The site on this target, a DUF2158 domain-containing protein from Alphaproteobacteria, poses a mixed chemical problem. Its strands interleave hydrophobic side chains with acidic, basic and amide groups, while an adjoining glycine-rich loop carries a phenylalanine. A binder has to cover the nonpolar parts without leaving the polar ones short of partners. Every structure and binding outcome here is computed, and none has been measured.

The target sequence is: MSQKFQTGDLVRLRSGGPTMTIVQVIKSFGGGESDVRCNWFAEAKGEQKVSESVFPMAALEAASKPSDE

The starting binder, a nanobody, is: QVQLQESGGGLVQAGDSLRLSCAASGRTFSIHEVGWFRQAPGKEREFVAGIILISGKTHYADFVKGRFTISRDNVKNTVYLQMNSLKPEDTAVYYCAAMALSLTIYNPGVPVYWGQGTQVTVSS

Folding the sequences together gives this model.
Amino acid sequence: MSQKFQTGDLVRLRSGGPTMTIVQVIKSFGGGESDVRCNWFAEAKGEQKVSESVFPMAALEAASKPSDE
Amino acid sequence: QVQLQESGGGLVQAGDSLRLSCAASGRTFSIHEVGWFRQAPGKEREFVAGIILISGKTHYADFVKGRFTISRDNVKNTVYLQMNSLKPEDTAVYYCAAMALSLTIYNPGVPVYWGQGTQVTVSS
């Protein structure tokens, strides 16, 4: 199982947290397991901020938009 | 704007060990993965080993598992390749490569930086 998700997919950490969008799949050297760069929105006092980080693909599960939950 | 310098190559006999070093400088905080590749004369460059710097997770080409170990020293910004039980077939120029990540939503690049290479020669 080399890759479960692709750019544009909605995911969240299996441990919890916000719904995130995958913006890039980062292939490891030599065909190793891919990591993914994700963006998500955080809101404080009516101001939205875009956060970004990189996660192992194995740490993620499929998610839906927050408004659909 | 990452610079890499390999060292530790040389001439050794079959069965010997060598440790290669890859010292990184510049914007080292941006490096996501470091890998070792090698290229023998007349052959294509091939992957040897890689390490994800934040997690320490390693992976290896099938042909070198068990003999080579990749490791890191985060304080020195240096990645190592410990090569044991060397064979004449391991003779090659060894290159380190660094995969950097741009962490902006507008330019999510994955530039790769290469060192100049270090020669490893294994005589029978």

Numbering runs sequentially along each chain, without an antibody scheme. In the starting model, target F29 lies among binder E33, F37, F47, A97, M99 and V112, CDR2 approaches target E33, and CDR3 reaches across the strands. All substitutions are in the binder, and each variant is built on and compared with the reference, the best design so far.

## Variant 1: L101E, G109D, V110P

All three positions are in CDR3. L101 rests against target I26, G109 has no consistent partner, and V110 grazes target Q24 and I26.

All told, this variant is predicted to bind more weakly, and the starting design remains the reference. No reliable pose emerges. Putting a carboxylate against an isoleucine is a plausible cost, but the aspartate and proline could also disturb the loop.

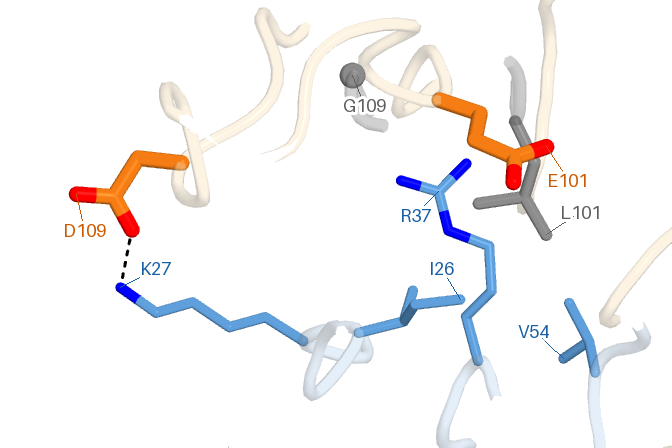
L101E and G109D are shown with target I26, K27, R37 and V54, with old side chains in gray, new ones in orange and target residues in blue. These views use one predicted model apiece and draw its polar contacts as dashes; some don't hold up in repeat predictions, and the text doesn't count them.

## Variant 2: P108Y

In CDR3, P108 makes a backbone hydrogen bond to target Q24.

With P108Y, the binder is predicted to bind more strongly than the reference, and it becomes the new reference. Y108 keeps the backbone bond and lays its side chain against target V23, Q24 and R37. Elsewhere, binder I105 settles against target E52 and binder M99 leaves target S28. The added packing probably explains the gain, since a tyrosine ring can cover both a valine and the aliphatic stems of polar residues.

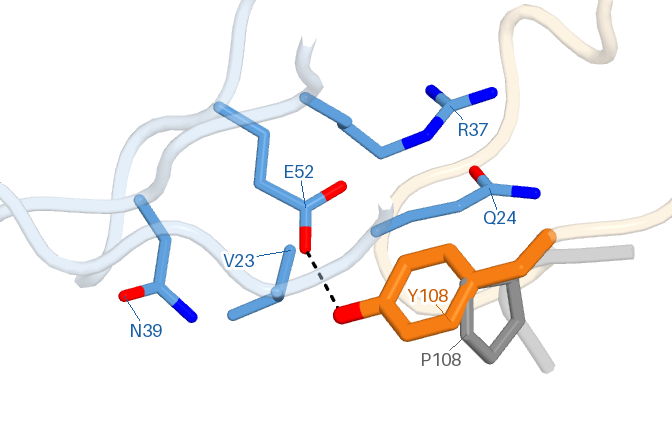
P108Y is shown with target V23, Q24, R37, N39 and E52.

## Variant 3: K57R, N107D, G109S

K57, in CDR2, forms a salt bridge with target E33. In CDR3, N107 only brushes target R37, and G109 makes no lasting contact.

After these substitutions, the binder is expected to hold the target more tightly than the reference does, and all three are carried forward. R57 bridges to target D35 and hydrogen-bonds to the backbone of target E33, while binder H59 shifts its backbone partner from target F29 to G30. D107 and S109 engage no more than their predecessors. Arginine's ability to serve two acceptors at once is an attractive explanation, although its contribution is not isolated.

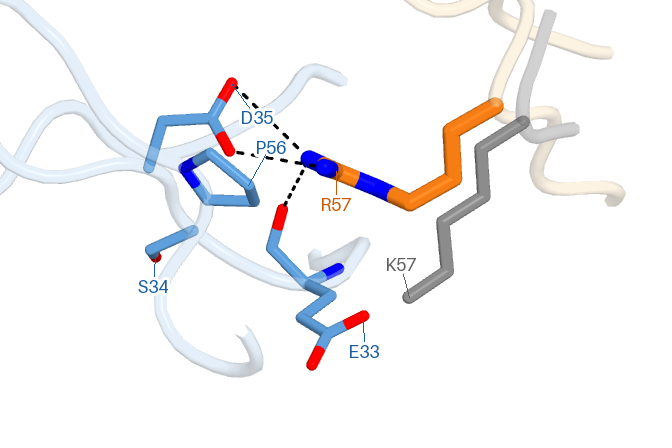
K57R is shown with target E33, S34, D35 and P56.

## Variant 4: Y106G

Y106, in CDR3, makes a backbone hydrogen bond to target E52.

The predicted grip of the Y106G variant neither tightens nor loosens, so the reference stands. G106 is left just skimming target E52. Apparently neither the ring nor that hydrogen bond contributes much.

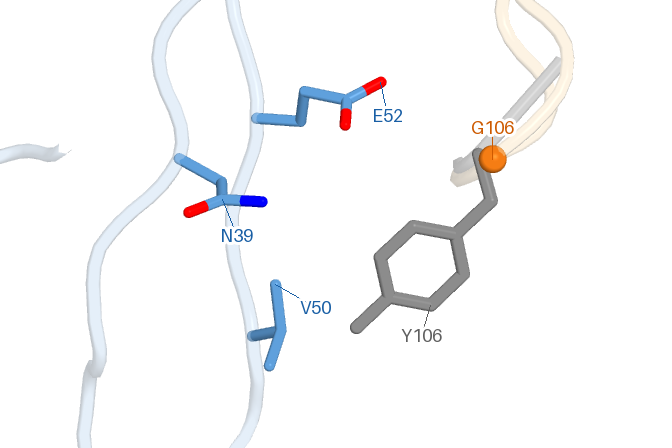
Y106G is shown with target N39, V50 and E52.

## Variant 5: E33L

Binder E33, in CDR1, lies against target S28 and F29, hydrogen-bonding to S28 and to the backbone of F29.

All told, the E33L variant is predicted to bind far more weakly, and it is dropped. The model no longer places the binder with confidence. Leucine may look suited to a neighboring phenylalanine, but its side chain cannot hydrogen-bond, which suggests that the glutamate's polar contacts hold the target loop in position.

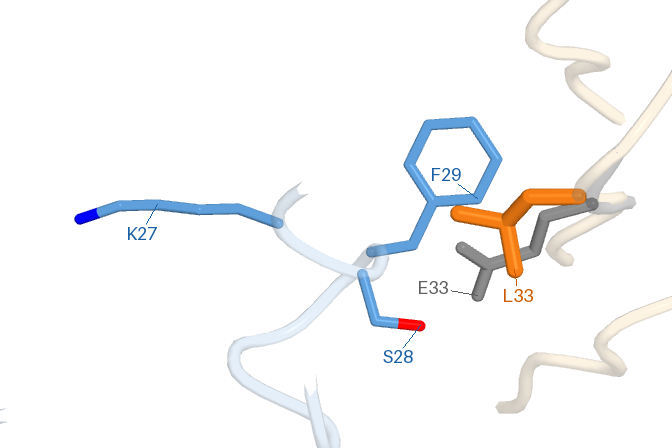
E33L, with the variant laid onto the earlier design's pose, is shown with target K27, S28 and F29.

## Variant 6: D107G

D107 has only a glancing contact with target R37.

With D107G, the binder is computed to bind more weakly than the reference, which is retained. G107 has no regular partner, and the losses spread along CDR3: the backbone bonds from binder S102 to target R37 and from binder Y108 to target Q24 disappear, as does the packing of binder I105 on target E52. Glycine probably frees a loop whose shape presents those other contacts.

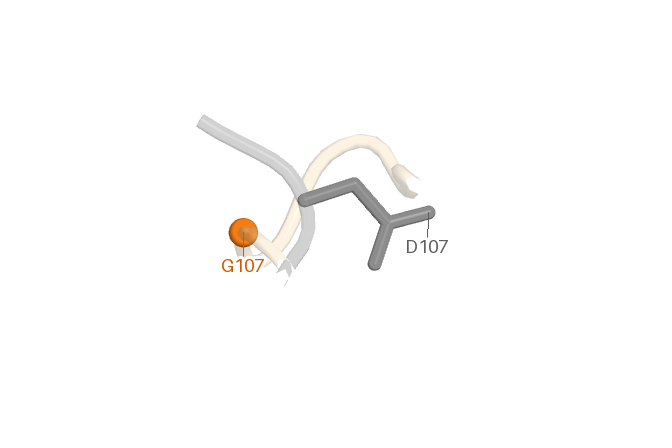
D107G is shown with the old binder laid onto the new pose and no target residue near enough to draw.

## Variant 7: I52K

Binder I52, in CDR2, sits at the margin of target S28 and D35.

After I52K, the binder is predicted to hold on about as tightly as the reference does, and the substitution is not kept. K52 forms a salt bridge with target D35 and a hydrogen bond to the backbone of target E33, precisely the contacts that binder R57 now loses. The second cation seems merely to take over the work of the first.

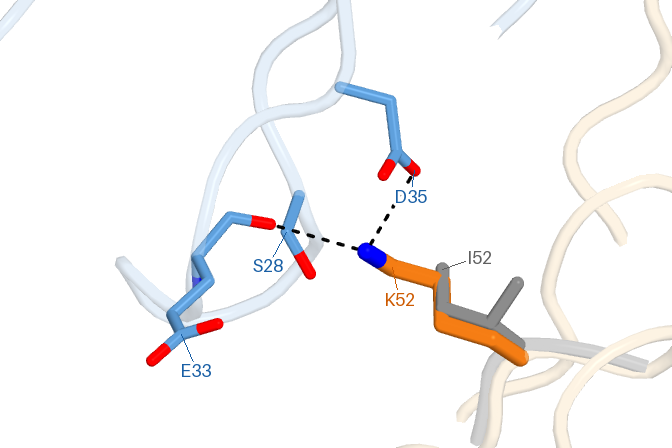
I52K is shown with target S28, E33 and D35.

## Variant 8: V34A

V34, in CDR1, makes marginal contact with target F29.

The modelled grip of the V34A variant is about the same, and the reference is unchanged. A34 is equally peripheral to target F29, so the valine's extra methyl groups probably do little at the interface.

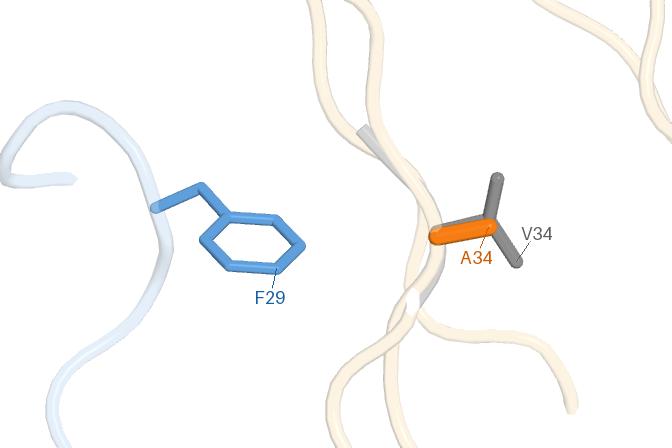
V34A is shown with target F29.

## Variant 9: R57Y, I105L, Y106D

R57 bonds to target D35 and the backbone of target E33. I105 leans on target E52, with which Y106 makes its backbone hydrogen bond.

All told, this variant is predicted to bind far more weakly and is set aside. L105 preserves the packing, but Y57 merely grazes target E33, D106 brings a negative charge close to target E52, and binder H59 loses its bond to target G30. The missing salt bridge and the new repulsion are both likely costs, in unknown proportion.

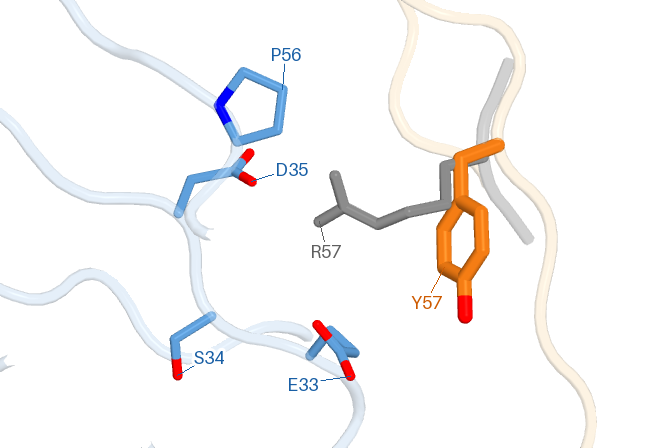
R57Y is shown with target E33, S34, D35 and P56.

## Variant 10: G35A, Y108D, V110D

G35, in CDR1, lies just within reach of target F29. Y108 covers target V23, Q24 and R37, bonds to Q24 through the backbone, and in this reference also hydrogen-bonds to target E52. V110 skims target Q24.

With these substitutions, the binder is expected to bind more weakly than the reference, which stays. A35 meets target F29 and D110 hydrogen-bonds to target Q24, but D108 has no persistent contact. Losing the tyrosine is the likeliest cause, given its benefit alone, though the other changes may contribute.

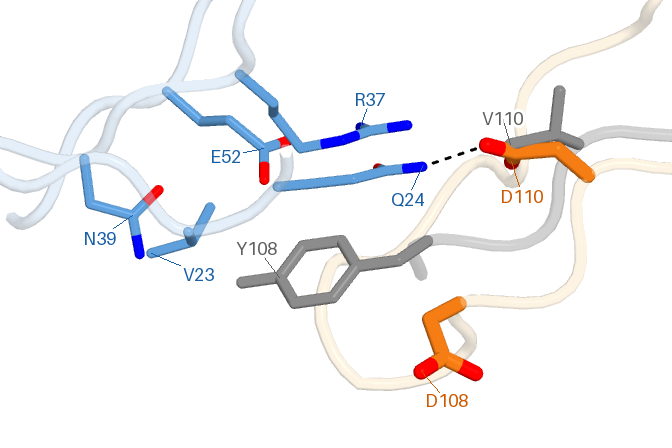
Y108D and V110D are shown with target V23, Q24, R37, N39 and E52.

## Variant 11: A97L

A97, at the base of CDR3, sits against target F29.

After A97L, the predicted hold is about as tight as that of the reference, so alanine stays. L97 also contacts target F29. There seems to be room for a larger aliphatic group here, but no reward for it.

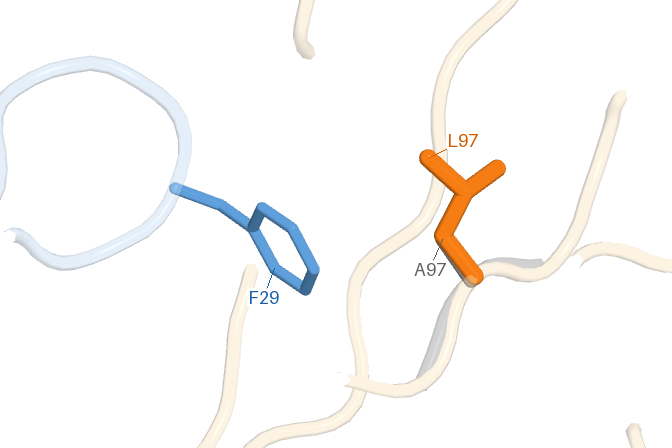
A97L is shown with target F29.

## Variant 12: G35L

G35 borders target F29 with hardly any contact.

The computed grip of the G35L variant loosens greatly, and it is discarded. No dependable pose is found. Leucine probably occupies space that the target's phenyl ring needs, so the glycine may be useful for the room it leaves.

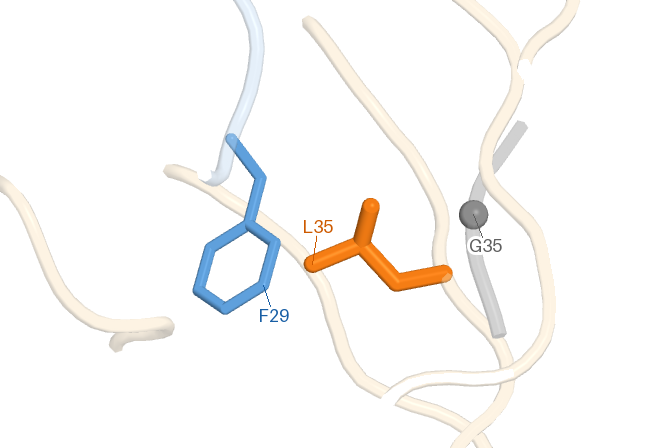
G35L is shown with target F29.

## Variant 13: V112L

V112, late in CDR3, also flanks target F29.

All told, the V112L variant is predicted to bind about as well as the reference and is not adopted. L112 maintains the contact, suggesting that either aliphatic side chain can line this side of the pocket.

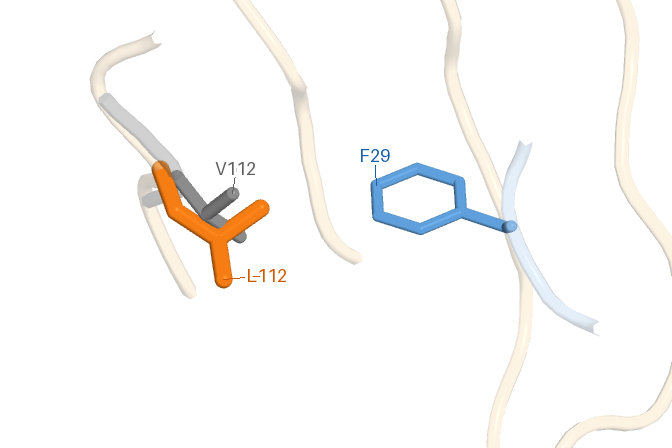
V112L is shown with target F29.

## Variant 14: R57F, L101V, D107Y

R57 engages target D35 and the backbone of target E33, L101 covers target I26, and D107 brushes target R37.

With these substitutions, the binder is predicted to bind far more weakly than the reference, and none is kept. V101 still meets target I26, but neither F57 nor Y107 finds a stable partner. Binder H59 moves from target G30 and G32 back to S28 and F29, binder M99 regains target S28, and binder I105 leaves target E52. Removing the cation at 57 again accompanies a large loss, although a disturbed CDR3 could share the blame.

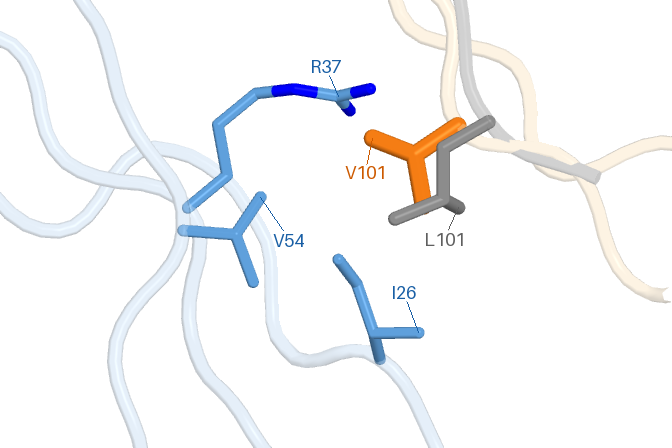
L101V is shown with target I26, R37 and V54.

## Variant 15: G35P, Y106L, V110E

G35 and V110 lightly touch target F29 and Q24, respectively, and Y106 makes its backbone bond to target E52.

After these substitutions, the binder is expected to hold on far more loosely than the reference does, and the variant is dropped. P35 presses against target F29, L106 skims target N39 and E52, and E110 hydrogen-bonds to target Q24. Binder H32 gains contact with target I26, but binder A97 loses target F29 and binder H59 loses its bond to target G30. Proline may crowd the pocket or distort its backbone, though it is not tested alone.

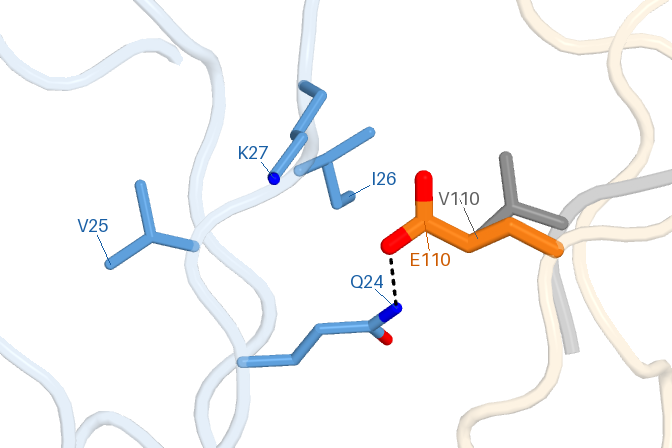
V110E is shown with target Q24, V25, I26 and K27.

## Variant 16: Y106F

This substitution removes the hydroxyl from Y106, whose bond to target E52 is a backbone one.

The predicted grip of the Y106F variant is essentially unchanged, and the reference stands. F106 only brushes target N39 and E52. As with glycine, the hydrogen bond disappears at no evident cost.

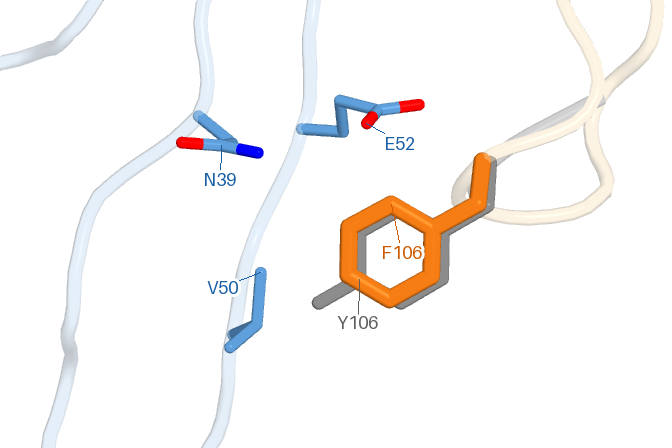
Y106F is shown with target N39, V50 and E52.

## What the target asks of a binder

The best design is variant 3, carrying K57R, N107D, P108Y and G109S. It is predicted to bind far more strongly than the start, with moderate confidence in the modelled interface.

Its sequence is: QVQLQESGGGLVQAGDSLRLSCAASGRTFSIHEVGWFRQAPGKEREFVAGIILISGRTHYADFVKGRFTISRDNVKNTVYLQMNSLKPEDTAVYYCAAMALSLTIYDYSVPVYWGQGTQVTVSS

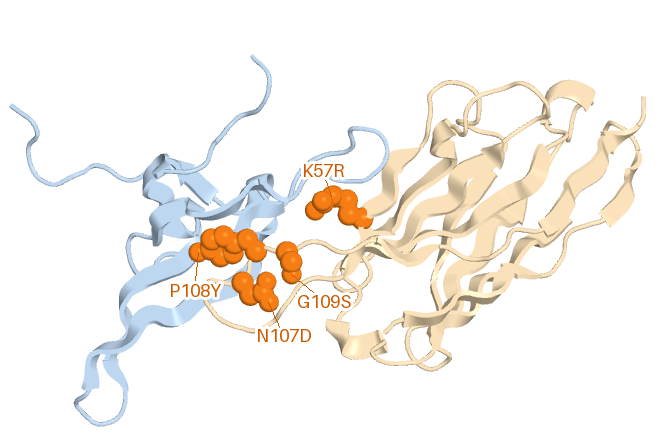
The final complex is shown with the target in pale blue, the binder in pale orange and the side chains that differ from the start as orange spheres.

The predictions favor a pocket for target F29, lined by binder F37, F47, A97, M99 and V112, with glycine leaving room at binder position 35 and binder E33 hydrogen-bonding to the target loop. Leucine is tolerated at 97 or 112 without gain, but should be avoided at 33 and 35.

Beside that pocket, they favor a cation for target D35, supplied by binder R57 alongside a hydrogen bond from binder H32. A second cation at 52 adds nothing evident, and both variants with an aromatic residue at 57 fare much worse, albeit with other changes.

On the strands, they favor tyrosine at binder position 108, spread over target V23, Q24 and R37, and, less certainly, a hydrophobic residue at 101 against target I26. Position 107 appears to support the loop, so aspartate is preferable to glycine. Position 106 accepts glycine or phenylalanine, but an acid there, next to target E52, is probably best avoided.